# Design review: a nanobody against a rubrerythrin diiron-binding domain-containing protein

Target sequence, from Planctomycetota: MKYENFNDGEALKLAINIEEEGLEFYSTLAKNVKDTKVKEIFSKLASDEKDHLAHFQKAYHEITSSVTAAEVCEGYTVDLYLKHLIDTGIFTQKDEAKRLAKEVKTDIDALKIGIQAEKDSILYYSEAARNTRHTAGKAAFELLANEEKKHLKLLAEQIKVLKKTVK

Starting nanobody: EVQLVESGGGLVQPGGSLTLSCAASGSNFRDNSMAWYRQAPGKKRELVAGINFVGRTDYADSVKGRFTISRDNAKNSVYLQMNSLRAEDTAVYYCAVKEYLYDEPTHWGQGTLVTVSS

Structure prediction before any mutation:
């Protein structure tokens, strides 16, 4: 079970890999969607995922370079809620985001998948912030959970715009 | 500023194995993603394998299960273990640096030739 030794370092590794999946997902969608505004939104989200990667990377290096390495290695129990967030997120399942990005048929469907992915990330980062002990890691998770809320708002607003135009 | 030196290429029989190495200098190696690409004669350069700074890997479908990318941050090196080699694996193999796993490379090595032939 990949959560047997879950700690602050492993939580950040997962976040980094979530952002890698998000970068690929939004980059692929930006190439495939038809509406110019939707394409611009996905390109912005892909660019933001790169910024998120840099931020989590900095936090990971601070934690793994800390003289209190025991805090990084000190494991905690992965409860059922956290396990569920890790197991069922669109960006936590290898290749799932890429598969979904290839299968979308409409720009609205692409936005809906993006919304679900952002909800998954918000839930995980919020729960990771609660469990993370090192201050650099906790701060990174709190900040990036708020950034993903902004992504959710952008995607939701664009769905409203497209529904008005299509109608 | 970033320099990448590949080694370990050569002639090998089908079904054989080979390990490629890439030594990096002039960069913050532990912060970067690394990748191997290959280019067969007359073909476009293609991704073979990538690894990000925390060890997540990605592979081309054609090499999954046969090739393994790994990295050693203490030695500023990335490796490609190639098993069950086939004639179609014949190519010049290039080490590359990327900011993130799915980005385009920013720097390339000079390449090392792998020939799989009976």
């Amino acid at each position: 079970m990949k959560y047997e030794n879950f700690n602050d370092g492993e939580a950040l590794k997962l976040a980094i890999n979530i952002e890698e999946e998000g970068l690929e997902f939004y980059s692929t969608l930006a190439k495939n969607v038809k509406d110019t505004k939707v394409k611009e939104i996905f390109s912005k989200l892909a660019s933001d995922e790169k910024d998120h990667l840099a931020h989590f990377q900095k936090a990971y290096h601070e934690i793994t370079s800390s003289v209190t390495a025991a805090e990084v290695c000190e494991g905690y129990t992965v409860d059922l809620y956290l396990k569920h967030l890790i197991d069922t997120g669109i960006f936590t399942q290898k290749d799932e985001a890429k598969r979904l990005a290839k299968e979308v048929k409409t720009d609205i469907d692409a936005l809906k998948i993006g919304i679900q992915a952002e909800k998954d990330s918000i839930l995980y980062y919020s729960e990771a912030a609660r469990n993370t002990r090192h201050t650099a890691g906790k701060a990174a998770f709190e900040l990036l959970a708020n950034e993903e809320k902004k992504h959710l708002k952008l995607l939701a607003e664009q769905i409203k715009v497209l529904k008005k135009t299509v109608k | 500023e970033v320099q990448l030196v590949e080694s370990g290429g050569g002639l090998v029989q089908p079904g054989g194995s080979l390990t490629l190495s890439c030594a990096a200098s002039g960069s913050n190696f532990r912060d970067n993603s690394m990748a191997w690409y290959r280019q067969a004669p007359g073909k476009k350069r293609e991704l073979v394998a990538g690894i990000n700074f925390v060890g997540r890997t990605d592979y081309a479908d054609s090499v999954k299960g046969r090739f393994t990318i790994s990295r050693d941050n203490a030695k500023n090196s990335v490796y490609l273990q190639m098993n069950s080699l086939r004639a179609e694996d014949t190519a010049v193999y290039y080490c590359a640096v990327k900011e993130y796993l799915y980005d385009e490379p920013t720097h390339w090595g000079q390449g090392t030739l792998v020939t799989v032939s009976s």

The site was a helical surface of the target, with an acidic patch (Glu20, Glu21, Glu24) beside the hydrophobic side chains of Ile16, Leu23, Leu53 and Tyr60. Numbering is sequential along each chain and follows no antibody scheme.

In the starting binder, Asp31 of CDR1 hydrogen-bonded to target Gln57 and His61. CDR2 set Phe53 and Val54 against target Ile16 and Tyr60, with Asn52 and Arg56 reaching the acidic patch. CDR3 spanned target Glu20, Glu24, Lys50 and Leu53.

Each round mutated the working design, meaning the best design up to that point. All structures and outcomes were computed, and none was tested experimentally.

## Round 1: Arg30His, Asn52His and Leu101Asn

Together, Arg30His, Asn52His and Leu101Asn sharply reduced predicted target engagement relative to the starting design. Arg30 had grazed target His61, Asn52 had hydrogen-bonded to target Asn17 and Glu20, and the Leu101 backbone had bonded to that same glutamate. The variant could not be placed reliably, and no single mutation could be blamed.

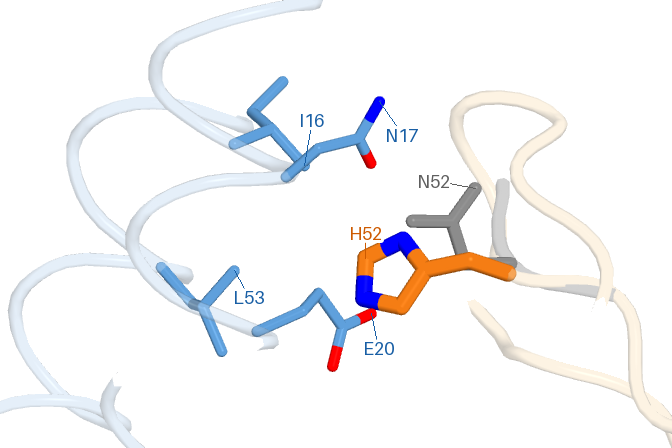
Asn52His overlaid on the earlier pose, with the old side chain gray, the new one orange, and target Ile16, Asn17, Glu20 and Leu53 blue. Throughout, dashed lines are the polar contacts of just the one model drawn; the description keeps to bonds found in a majority of the models.

## Round 2: Asp103Ser

With Asp103Ser, predicted binding improved, and the variant became the working design. This CDR3 position gave up a salt bridge to target Lys50, and serine formed no lasting contact. Elsewhere, binder Asn52 gained packing against target Glu20 while binder Tyr102 lost it, and binder Asp58 no longer sat near the like-charged target Asp95. Shedding negative charge near an acidic surface may have outweighed the lost bridge.

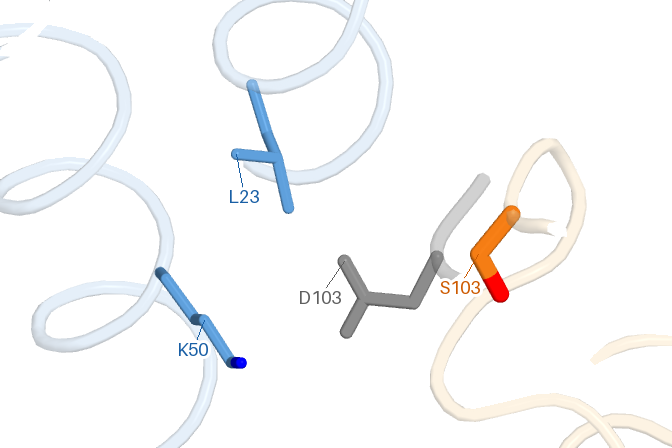
Asp103Ser with target Leu23 and Lys50.

## Round 3: Val54Tyr

Given Val54Tyr, the variant was expected to fall far short of the working design in binding. Valine had nestled against target Lys13, Ile16 and Tyr60, whereas the tyrosine variant had no dependable pose. The aromatic ring was probably too large for this CDR2 position.

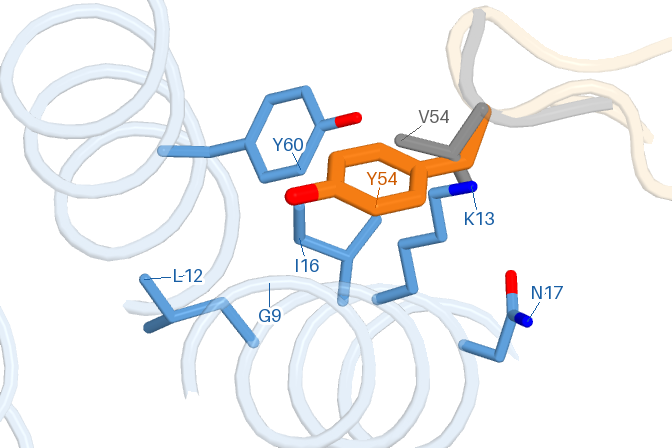
Val54Tyr overlaid on the earlier pose, with target Lys13, Ile16, Asn17 and Tyr60.

## Round 4: Ser33Arg, Phe53Met and Asp58Arg

Modelling placed the combination of Ser33Arg, Phe53Met and Asp58Arg far below the working design. Ser33 in CDR1 had only brushed target Glu20. In CDR2, Phe53 had rested on target Ile16, Gln57 and His61, and Asp58 had lacked a stable partner. No trustworthy complex emerged to show which change did the harm.

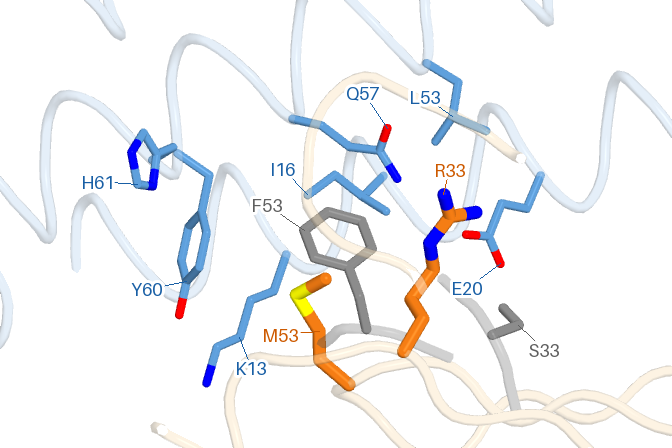
Phe53Met and Ser33Arg with target Ile16, Glu20, Gln57, Tyr60 and His61.

## Round 5: Phe53Met

Phe53Met alone improved predicted target engagement and was carried forward with Ser103. Methionine kept the packing against target Ile16 and Gln57 and exchanged His61 for Tyr60. Its flexible hydrophobic chain may have followed the helical surface better than a rigid ring. This mutation by itself therefore did not account for the loss in round 4.

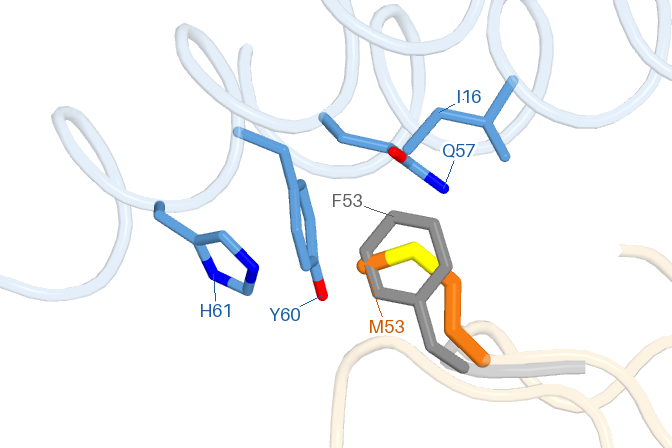
Phe53Met with target Ile16, Gln57, Tyr60 and His61.

## Round 6: Asp58Arg

With Asp58Arg, predicted binding deteriorated relative to the working design, and the variant was set aside. Neither aspartate nor arginine held a consistent contact with the target, so the contacts did not explain the cost of this charge reversal.

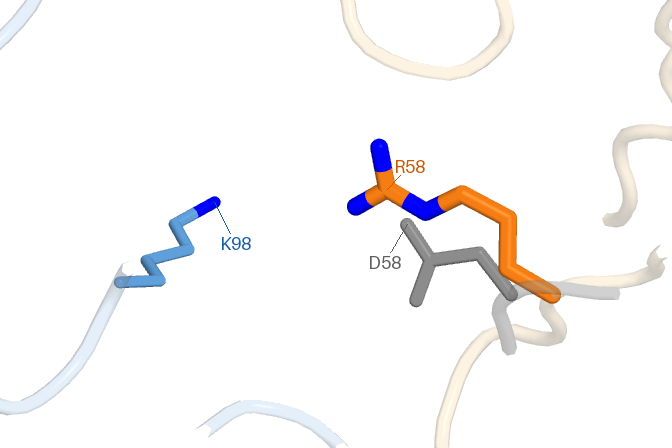
Asp58Arg with target Lys98.

## Round 7: Tyr102Ala

The Tyr102Ala variant was expected to bind far less well than the working design. This CDR3 tyrosine had hydrogen-bonded to target Glu21 and lain against both Glu21 and Glu24. Alanine offers neither ring nor hydroxyl, and the variant found no convincing position. Tyrosine probably suited the acidic patch because it could cover the glutamates and donate a hydrogen bond.

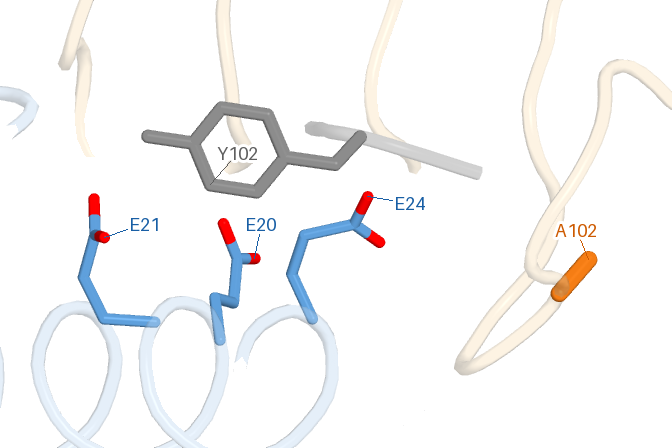
Tyr102Ala overlaid on the earlier pose, with target Glu20, Glu21 and Glu24.

## Round 8: Tyr100Lys

The prediction for Tyr100Lys put it far below the working design. By this stage, Tyr100 in CDR3 lay against target Glu20, Leu23 and Glu24 and hydrogen-bonded to Glu24. Lysine packed only against target Leu53. Binder Met53 also lost target Ile16, and binder Glu99 lost its salt bridge to target Lys50, although binder Lys64 gained one to target Asp95. Positive charge was apparently no substitute for tyrosine, even beside glutamates.

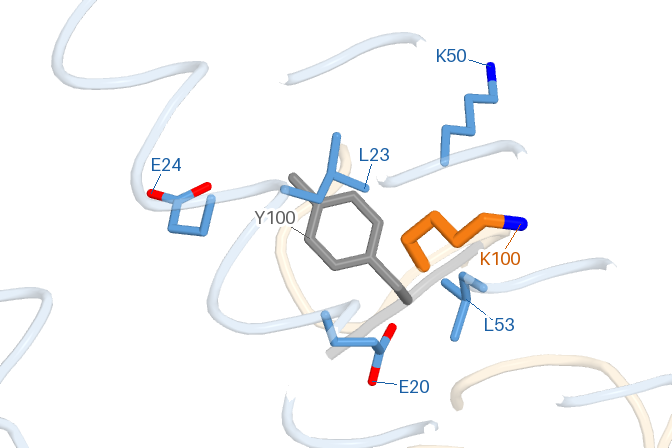
Tyr100Lys with target Glu20, Leu23, Glu24, Lys50 and Leu53.

## Round 9: Arg30His

Arg30His left predicted target engagement comparable to that of the working design and was not adopted. Arginine had by now been leaning on target His61, which the new histidine only skimmed. That CDR1 contact seemed to matter little, pointing to the other mutations, or the combination, as the problem in round 1.

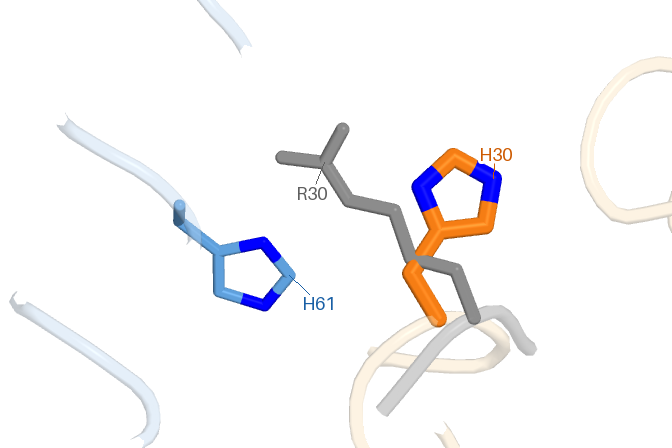
Arg30His with target His61.

## Round 10: Arg30Tyr, Val54Trp and Tyr102Lys

With Arg30Tyr, Val54Trp and Tyr102Lys, predicted binding deteriorated severely. Arg30 had contacted target His61, Val54 target Lys13, Ile16 and Tyr60, and Tyr102 target Glu21 and Glu24. The variant's placement was too uncertain to give new contacts. Rounds 3 and 7 made bulk at position 54 and the loss of Tyr102 plausible causes, but neither was isolated here.

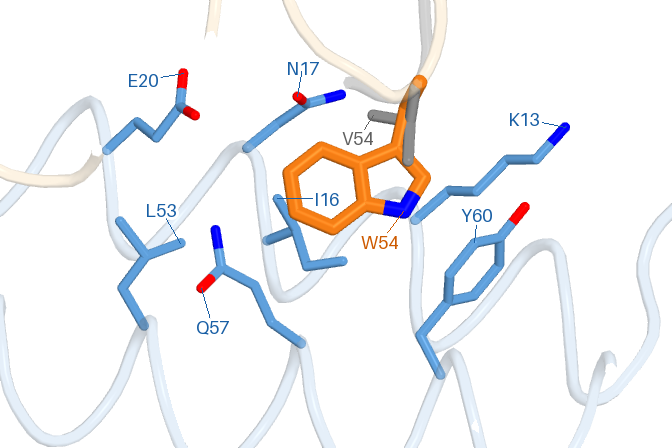
Val54Trp overlaid on the earlier pose, with target Lys13, Ile16, Asn17 and Tyr60.

## Round 11: Tyr100Phe

Given Tyr100Phe, binding was expected to fall far short of the working design's. Phenylalanine retained the ring that had covered target Glu20, Leu23 and Glu24, yet no reliable pose resulted. Only the hydroxyl had been removed, suggesting that its polarity or its hydrogen bonding, here to target Glu24, helped seat CDR3.

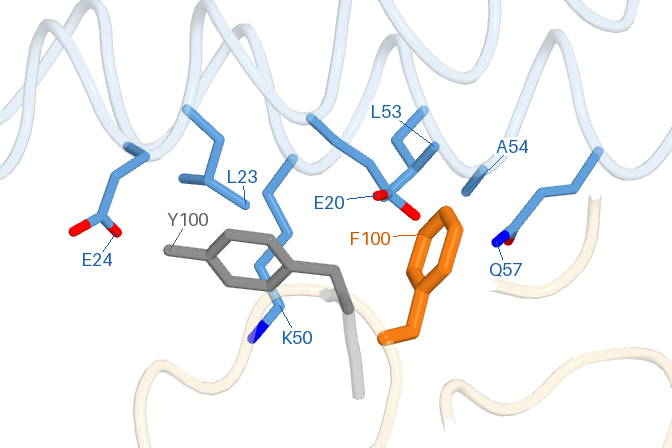
Tyr100Phe overlaid on the earlier pose, with target Glu20, Leu23, Glu24, Lys50 and Leu53.

## Round 12: Asn52Thr

Modelling ranked Asn52Thr far below the working design. Asparagine had hydrogen-bonded to target Asn17 and Glu20 and packed against the latter, while the threonine variant had no well-defined binding position. Threonine is also polar, but its shorter, branched side chain probably could not reach the same partners.

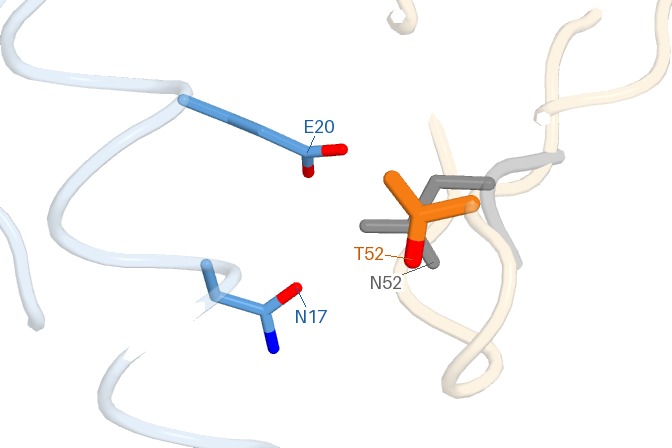
Asn52Thr with target Asn17 and Glu20.

## Round 13: Asn52Arg

Asn52Arg greatly reduced predicted target engagement relative to the working design. Arginine could in principle pair with target Glu20, but no credible arrangement replaced asparagine's bonds to target Asn17 and Glu20. Taken with threonine, this suggested that position 52 depended on precise length and geometry.

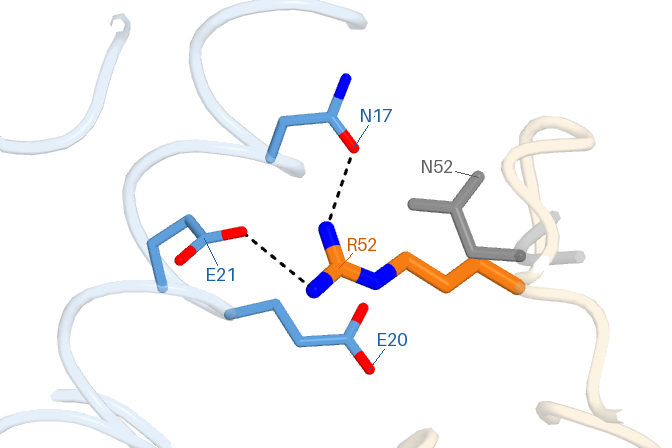
Asn52Arg with target Asn17, Glu20 and Glu21.

## Round 14: Ser33Arg, Asp58Arg and Glu99Lys

Given Ser33Arg, Asp58Arg and Glu99Lys, the variant was expected to surpass the working design in binding, and all three were carried forward. Where serine had hardly reached target Glu20, Arg33 formed a salt bridge with it and hydrogen-bonded to target Gln57. Position 58 still had no stable partner, and Lys99 in CDR3 gave up the bridge to target Lys50 without finding another.

Binder Tyr100 gained packing against target Lys50 and Leu53, losing its contact with Glu20 and its hydrogen bond to Glu24. Binder Met53 lost target Tyr60. Added positive charge plausibly complemented the acidic site, but credit belonged to the set: Asp58Arg had fared worse alone, and Ser33Arg had been part of the large loss in round 4.

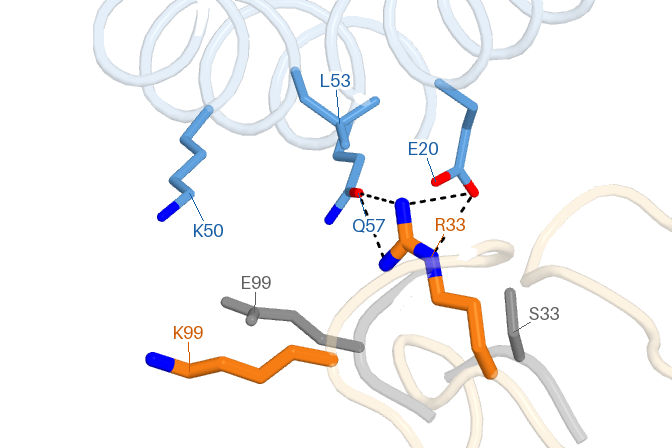
Ser33Arg and Glu99Lys with target Glu20, Lys50, Leu53 and Gln57.

## Round 15: Asn52His

The prediction for Asn52His placed it far below the working design. Asparagine had still been bonded to target Asn17 and Glu20, and with histidine the binder could not be positioned with any certainty. The bulkier ring probably could not reproduce the amide's geometry, which may also have contributed in round 1.

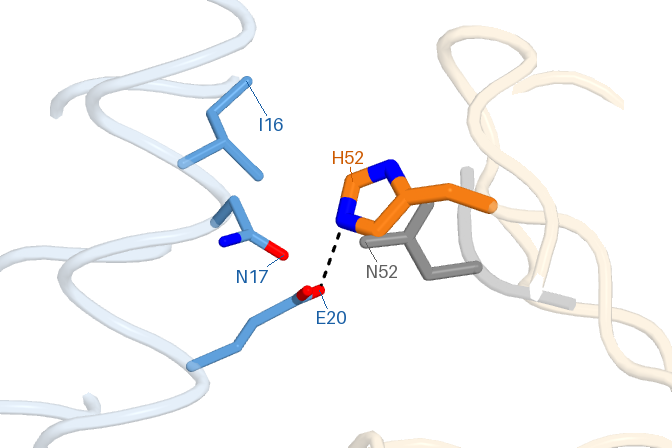
Asn52His with target Ile16, Asn17 and Glu20.

## The final design

The best design came from round 14: EVQLVESGGGLVQPGGSLTLSCAASGSNFRDNRMAWYRQAPGKKRELVAGINMVGRTRYADSVKGRFTISRDNAKNSVYLQMNSLRAEDTAVYYCAVKKYLYSEPTHWGQGTLVTVSS

It carried Ser33Arg, Phe53Met, Asp58Arg, Glu99Lys and Asp103Ser. It was predicted to bind far better than the starting nanobody, with a confidently modelled interface.

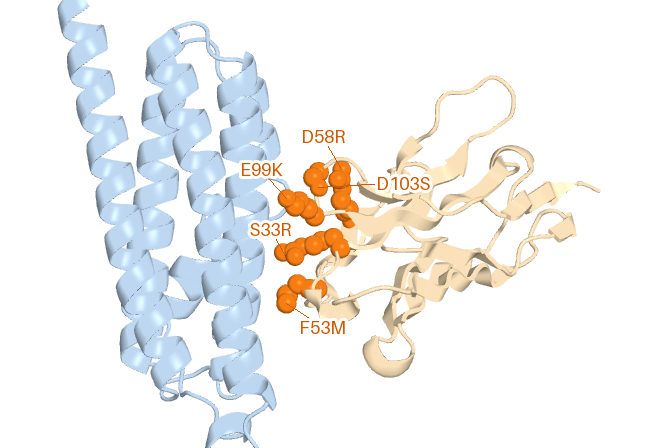
The final complex, with the target pale blue, the binder pale orange and side chains that differ from the start as orange spheres.

## What this target wants from a binder

The predictions favored hydrogen-bond donors and positive charge around the target's glutamates. Target Glu20 was held by binder Arg33, Asn52 and the Leu101 backbone, and target Glu21 by binder Arg56 and Tyr102. Asparagine was strongly preferred at binder position 52, as was tyrosine at 100 and 102. Over target Ile16, the preference was for flexible methionine at binder position 53 and compact valine at 54. Binder Arg30 and Asp31 met target His61, with position 30 also tolerating histidine.

The predictions also favored a less acidic binder, through Ser103 and the joint introduction of Arg33, Arg58 and Lys99, but placement mattered. They argued against Arg58 alone, lysine or phenylalanine at 100, threonine, arginine or histidine at 52, a large aromatic at 54, and trimming Tyr102 to alanine.